# Substitutions in a nanobody against peptidoglycan-associated lipoprotein

The target was peptidoglycan-associated lipoprotein from Pseudomonadota: MRRKLATTVVVASAMALAACQSKAPDTLPPQPAGSTPPPDSAGPIPGSQADFLAQMSGRQVIYFDTDRYNIDSADIAALQAQAQWMQQYPNKRATIEGHSDERGTRDYNLALGERRANAAKNYLVSLGVDASRLSTVSYGKERPEALGSDESAWSRNRRAVTITID

The starting binder was a nanobody (VHH): QVQLQESGGGLVQPGGSLRLSCAASGFTIIDYIMSWVRQAPGEGREWVSSIVVDTGTTFYAKSVKGRFTIARDNVKNTLYLLMDSLKSDDTAVYYCAKVDLDGDTPSYSWGQGTQVTVSS

Backbone model:
């Protein structure tokens, strides 16, 4: 392959500030020093959790069918994007949270959440993310994303969420 | 029955190149993550590269990135590893692996391996 993969890695600090002393002494130099904060704070700091969330655009969350923890085709695209970001920032660690909808016992849902978090972790490891960079935790049904006793809420709650650690 | 047959290893001088092949039968590689893994003498197995065969998305270990290229031919059901700029540290048995993620722990189906020896 002769072309590099097009990545969305954009250097957030863009500009060499123009700063020449110009000229003749140079009465009053406008001195834009290199000590200014990042000149465009509209973007998050590269490699931060905020940067991860911005680059993922929702792909930090993967979803599951009722009582399932298998990785499906939509989840695959999300996990590939997560793995690419984690290879770009090889010292970053992440926690993967597993979640369920409200149905069933707390113990059942804690176990299901752990299986979901582990499924996501195992996929990332198969793409070369070192297992030591990834931790799992299950919240079972205790941290719903959506409230309600219907499929529109339940489908949003059956999830695993990747959170990078600053 | 899943079968993986690696070939293309051999003896090469430092700076040289090799192309490894892995012919798969009993399954269609397009449905899977396929990987190359190597084992140096006296060491554990080290992950080298993975490809999501359907999309062509590739991943490399830091030690080989920029020197190795994983590729596939979906028609021939064959995985490749193109190895350039070989170093003595690359000496190992190279295995092709089918990654199975259906359980609690990933499992792998392996071939017999092909020996790569980098020696001056």

All structures and outcomes were computed rather than measured, with each effect judged by comparing predicted interfaces. Numbering runs sequentially along each chain and follows no antibody scheme.

The site was mostly helical. The binder's CDR2 lay against target Q80, A83, Q84 and Q87, while its CDR3 met target R115, N122, Y123 and S126. Between them, binder I33, W47 and S50 gathered around target S126 and L127. Each candidate was built on the best design so far, called the current lead.

## I to V at position 33, T to D at 55, T to G at 57

Relative to the starting design, predicted binding deteriorated sharply. Binder I33 had rested on target Y123, S126 and L127, while T55 grazed target Q80 and T57 hydrogen-bonded to it. The candidate could not be placed reliably on the target, and no single substitution could be blamed.

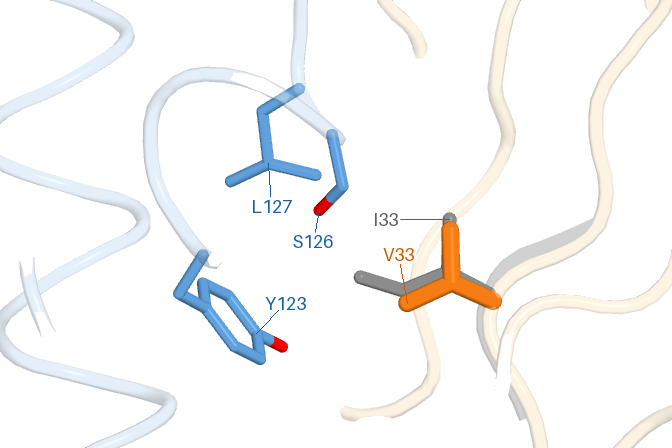
I to V at position 33, superimposed beside target Y123, S126 and L127, with the old side chain gray, the new one orange and target residues blue. In every panel, a dashed line is a polar contact in that particular model; a bond that most other predictions lack is treated as absent in the text.

## P to I at position 106

This candidate was predicted to bind far more tightly and became the current lead. In CDR3, proline had packed only against target N122, whereas isoleucine also reached V125 and S126. Its longer, branched hydrocarbon probably covered the helix surface better.

The binder shifted, adding packing from its W47, S50 and L101 to target Q87, L127 and S126, respectively. In exchange, binder V52 and T57 loosened their hold on target Q80, and the Y60 backbone lost its hydrogen bond to target Q87.

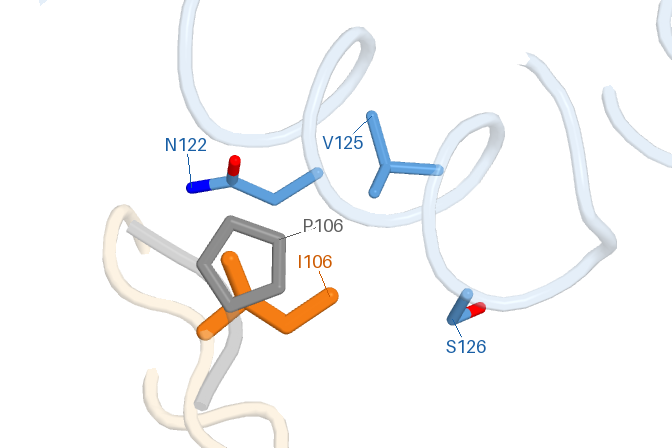
P to I at position 106, superimposed beside target N122, V125 and S126.

## T to D at position 58, D to R at 104, Y to D at 108

The result was modelled as a much worse binder, with no dependable pose. Binder D104 had formed a salt bridge with target R115, so arginine plausibly replaced attraction with repulsion. The other changes may also have mattered, since the binder's T58 backbone had bonded to target Q84 and its Y108 had brushed target V125.

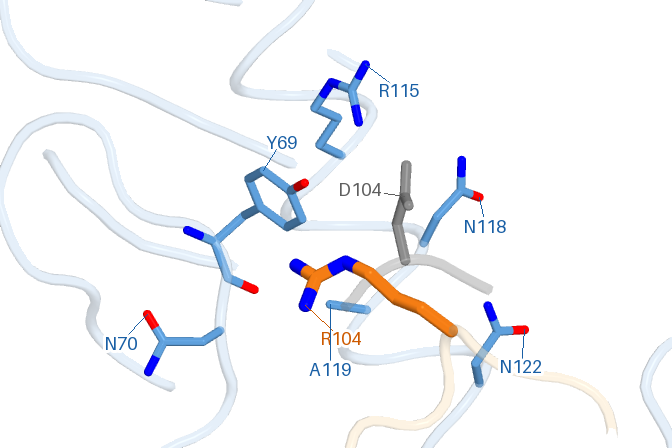
D to R at position 104, superimposed near target Y69, R115 and N122.

## T to G at position 57

Predicted recognition of the target was about equal to that of the current lead, which was kept. Both residues only skimmed target Q80, suggesting that the threonine side chain was dispensable. As the pose moved, binder V52 and T55 engaged Q80, perhaps offsetting packing lost by binder W47, S50 and V99.

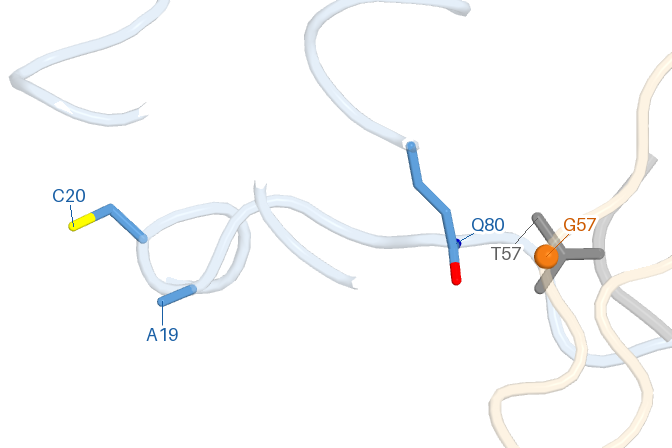
T to G at position 57, with target A19, C20 and Q80.

## S to D at position 50

Versus the current lead, this candidate was predicted to be much the weaker binder. Binder S50 had hydrogen-bonded to the backbone of target S126 and fitted against L127. No convincing pose emerged with aspartate, whose charge was probably hard to accommodate so close to a leucine.

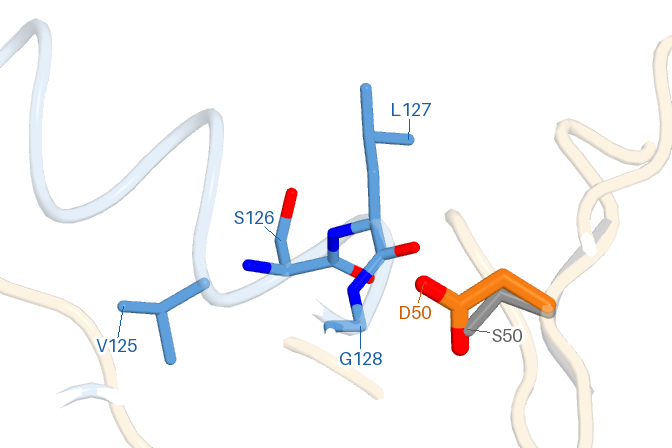
S to D at position 50, superimposed beside target V125 through G128.

## T to H at position 57, G to V at 103, T to N at 105

These substitutions were expected to lower affinity greatly. Binder H57 gained a hydrogen bond to target Q80, and V103 met target Y69 while bonding through its backbone to N122. Binder position 105 stayed marginal. However, binder I33, W47 and S50 lost packing on target S126, Q87 and L127, respectively, so the local gains may have come at the expense of the central fit.

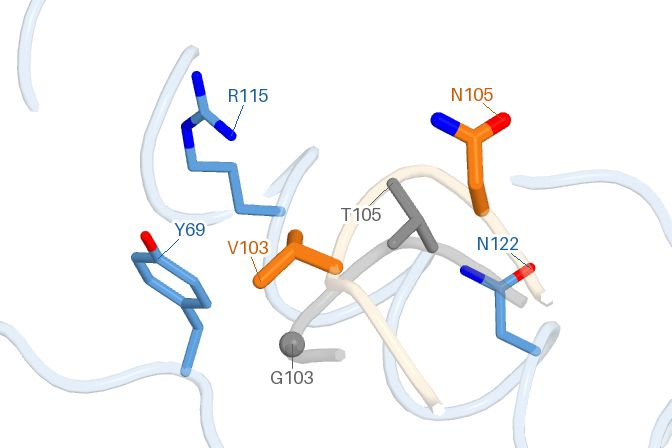
G to V at position 103 and T to N at 105, with target Y69, R115 and N122.

## T to S at position 57, G to V at 103, Y to F at 108

Computed binding fell steeply relative to the current lead. Binder S57 hydrogen-bonded to target Q80 and V103 leaned on target Y69 and A119, but F108 made no lasting contact. In the shifted pose, binder W47, S50 and D104 each lost packing. Valine may have restricted a loop that needed glycine's flexibility, although it was not tested alone.

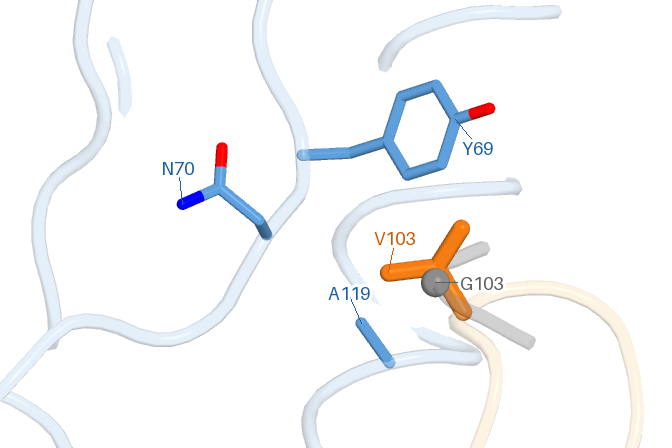
G to V at position 103, with target Y69, N70 and A119.

## S to I at position 50, F to S at 59, I to K at 106

Binding was predicted to be far looser, and the pose was uncertain. Binder F59 had spread across target Q80, A83, Q84 and L127, a surface too broad for serine. Isoleucine at binder position 50 removed a hydroxyl beside target S126, and lysine put a charge where I106 had packed. Any of these could have contributed.

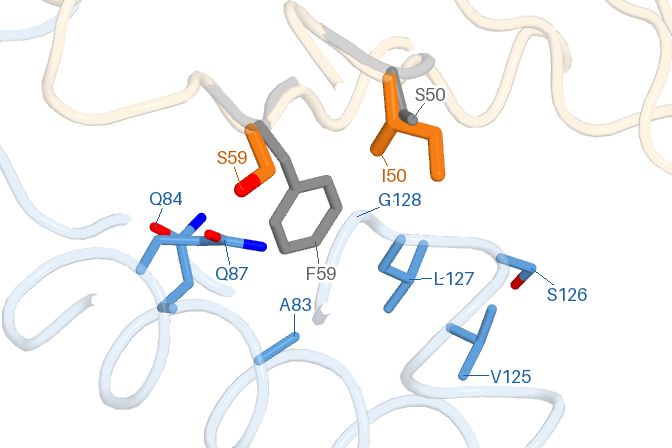
F to S at position 59 and S to I at 50, superimposed near target A83, Q84, S126 and L127.

## S to I at position 35, G to E at 103, T to H at 105

The prediction was for a worse binder. Binder E103 gained a hydrogen bond and packing with target Y69, while positions 35 and 105 remained at the fringe. The pose shifted, restoring the binder's Y60 bond to target Q87 but separating W47 from that glutamine and I106 from target V125. Engaging target Y69 again came with no net benefit.

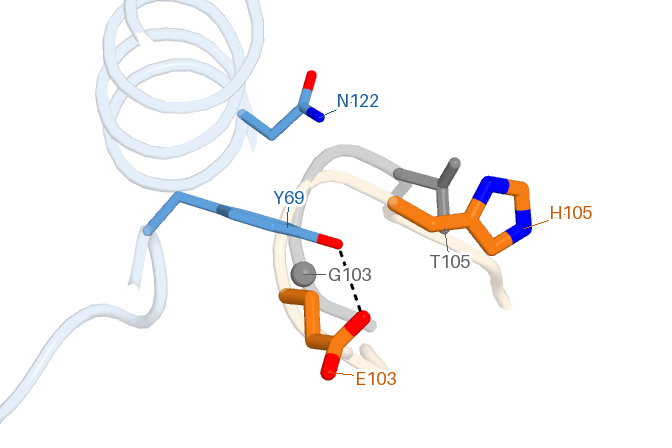
G to E at position 103 and T to H at 105, with target Y69 and N122.

## S to G at position 35, L to R at 101, D to G at 104

Modelled recognition was far poorer than in the current lead, with no trustworthy placement. Binder S35 had hardly reached target S126, but L101 had lain against N122, Y123 and S126. Arginine brought charge to that neutral patch, while glycine removed the acid paired with target R115. Either change was a plausible cause.

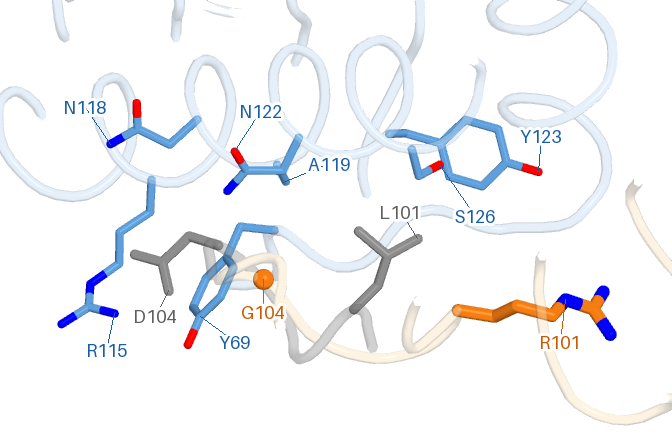
D to G at position 104 and L to R at 101, superimposed near target R115, N122 and Y123.

## I to T at position 106

Against the current lead, this was predicted to be the weaker binder. Isoleucine had covered target N122, V125 and S126, whereas threonine only grazed N122. Binder I33, W47 and S50 also lost packing, though V52 gained some. Threonine was probably too short and polar to lie along this part of the helix.

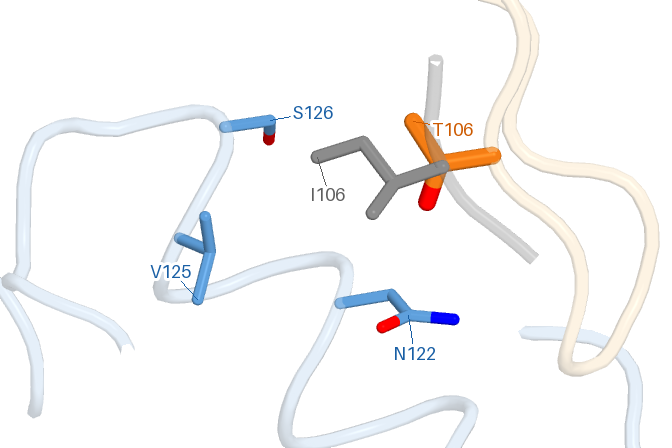
I to T at position 106, with target N122, V125 and S126.

## T to S at position 55, L to I at 101, I to L at 106

Together these were expected to leave affinity roughly intact, and the current lead stayed. Binder L106 still covered target N122 and V125, I101 kept only target Y123, and S55 brushed target Q80. The pose shifted, with gains at binder V52 and Y60 and losses at I33, W47 and F59. Preserving hydrophobic bulk in CDR3 may have made the rearrangement tolerable.

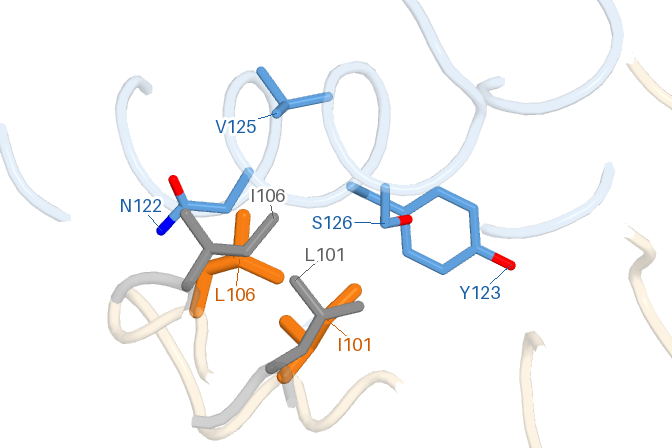
I to L at position 106 and L to I at 101, with target N122, Y123, V125 and S126.

## Y to L at position 108

Relative to the current lead, predicted binding deteriorated greatly. Tyrosine had only skimmed target V125, and leucine made no stable contact, so direct contacts did not explain the size of the loss. The binder moved, gaining packing at its V52 but losing some at W47, S50 and I106. The aromatic ring may have supported the shape of CDR3.

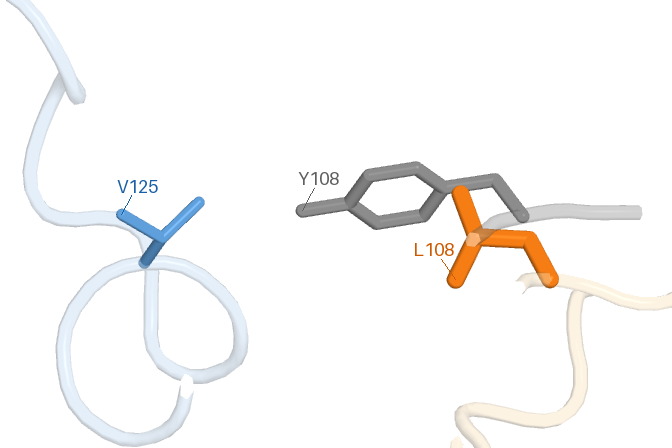
Y to L at position 108, with target V125.

## T to Q at position 57, F to T at 59, D to E at 104

This candidate was computed to bind far more loosely and had no clear pose. Binder T57 had scarcely met target Q80, but replacing F59 removed a broad ring from target A83, L127 and their neighbors. Glutamate kept the charge suited to target R115 while adding length that might not have fitted. The effects could not be separated.

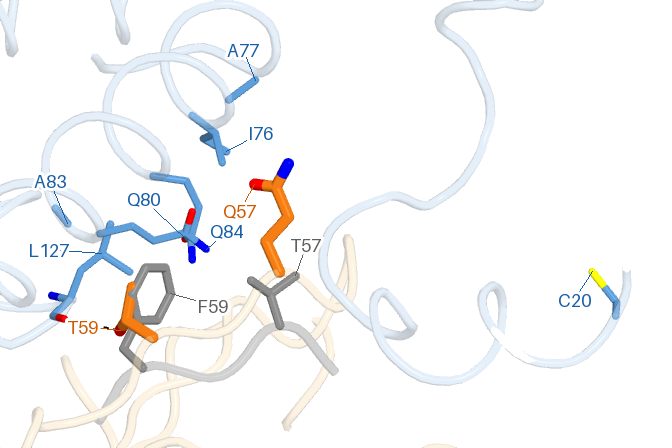
F to T at position 59 and T to Q at 57, superimposed near target Q80, A83, Q84 and L127.

## I to V at position 33, T to G at 57, D to E at 102

This was predicted to be a better binder, and all three substitutions entered the current lead. Binder V33 retained packing on target Y123, S126 and L127, G57 grazed target Q80, and position 102 still had no steady partner. A shift let binder V52 pack against target Q80 and T55 hydrogen-bond to it, while W47 left target Q87 and I106 left target V125.

Glycine alone had produced the same gains at target Q80 with a neutral outcome. The improvement therefore seemed to involve the other substitutions, though the contacts did not show how.

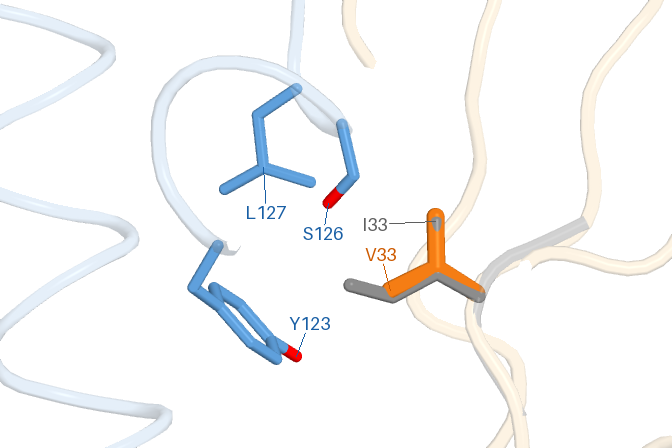
I to V at position 33, superimposed beside target Y123, S126 and L127.

## V to W at position 33

Predicted recognition was much poorer than in the current lead. In CDR1, valine had nestled against target Y123, S126 and L127, but tryptophan yielded no reliable pose. Its indole was probably too large for a space that accepted valine or isoleucine.

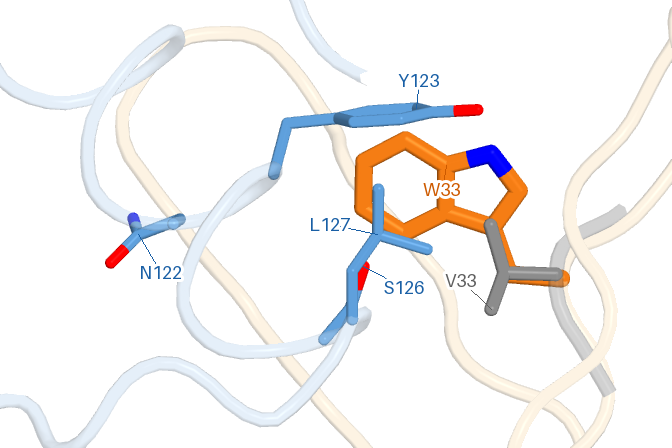
V to W at position 33, superimposed beside target N122, Y123, S126 and L127.

## G to F at position 57

Versus the current lead, this candidate was modelled as the weaker binder. Glycine had hardly reached target Q80, whereas phenylalanine packed against both Q80 and Q84. The contacts did not explain the decline, although covering polar amides with a nonpolar ring may have carried a cost.

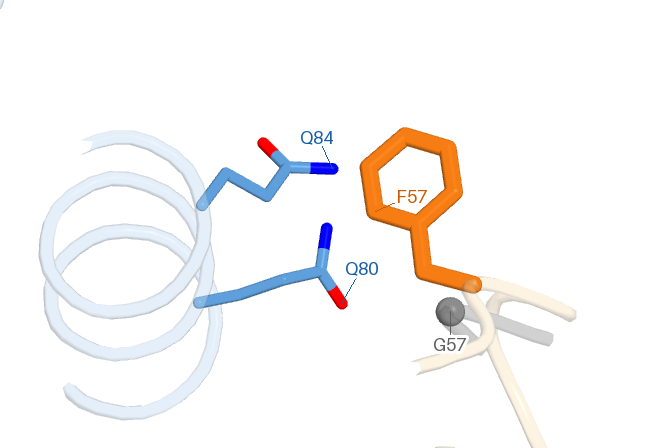
G to F at position 57, with target Q80 and Q84.

## T to S at position 55, G to T at 57, I to V at 106

These substitutions were expected to reduce affinity sharply. The hydrogen bond to target Q80 passed from binder position 55 to 57, and V106 kept target N122 but lost S126. In the altered pose, binder V33, F59 and L101 lost packing, while D104 reached target N118. Valine's shorter reach may have contributed, consistent with threonine at that position.

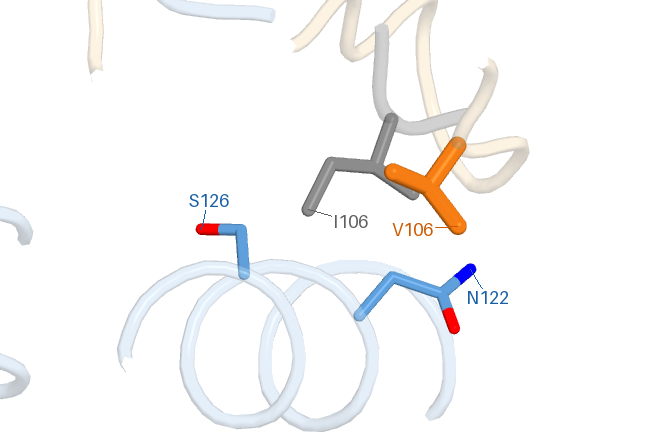
I to V at position 106, with target N122 and S126.

## The final design

The best design overall combined I to V at position 33, T to G at 57, D to E at 102 and P to I at 106. It was predicted to bind far better than the start, with a confidently modelled interface.

Its sequence was: QVQLQESGGGLVQPGGSLRLSCAASGFTIIDYVMSWVRQAPGEGREWVSSIVVDTGGTFYAKSVKGRFTIARDNVKNTLYLLMDSLKSDDTAVYYCAKVDLEGDTISYSWGQGTQVTVSS

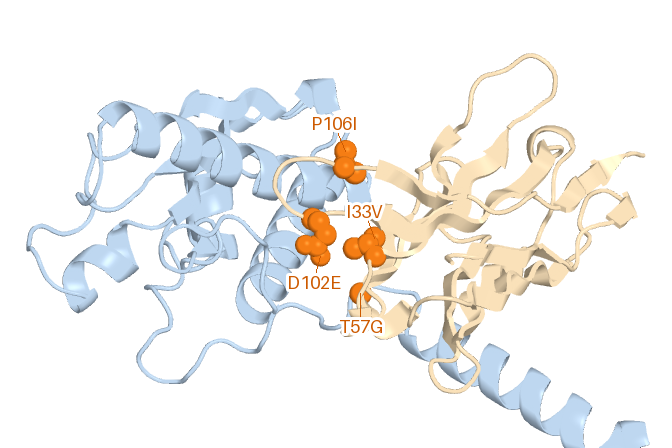
The final complex, with the target pale blue, the binder pale orange and side chains that differ from the start as orange spheres.

## What this target wants from a binder

The predictions favored a large aliphatic residue at binder position 106, against the target helix bearing N122 and S126. Isoleucine had the clearest support, and leucine was tolerated in combination. They also favored valine or isoleucine at binder position 33 and leucine or isoleucine at 101, both against target Y123.

The preferred models kept a small, neutral S50 at the backbone of target S126, an aromatic F59 over target A83 and L127, and an acidic D104 opposite target R115. Binder W47 and V99 added packing, V52 and T55 held target Q80, and Y108 mattered despite little direct contact.

Single substitutions argued against tryptophan at binder position 33, aspartate at 50, phenylalanine at 57, threonine at 106 and leucine at 108. Combined changes suggested, less firmly, keeping binder G103 and avoiding positive charge at 101, 104 and 106. Added contacts at the edge of the site did not by themselves signal better predicted binding.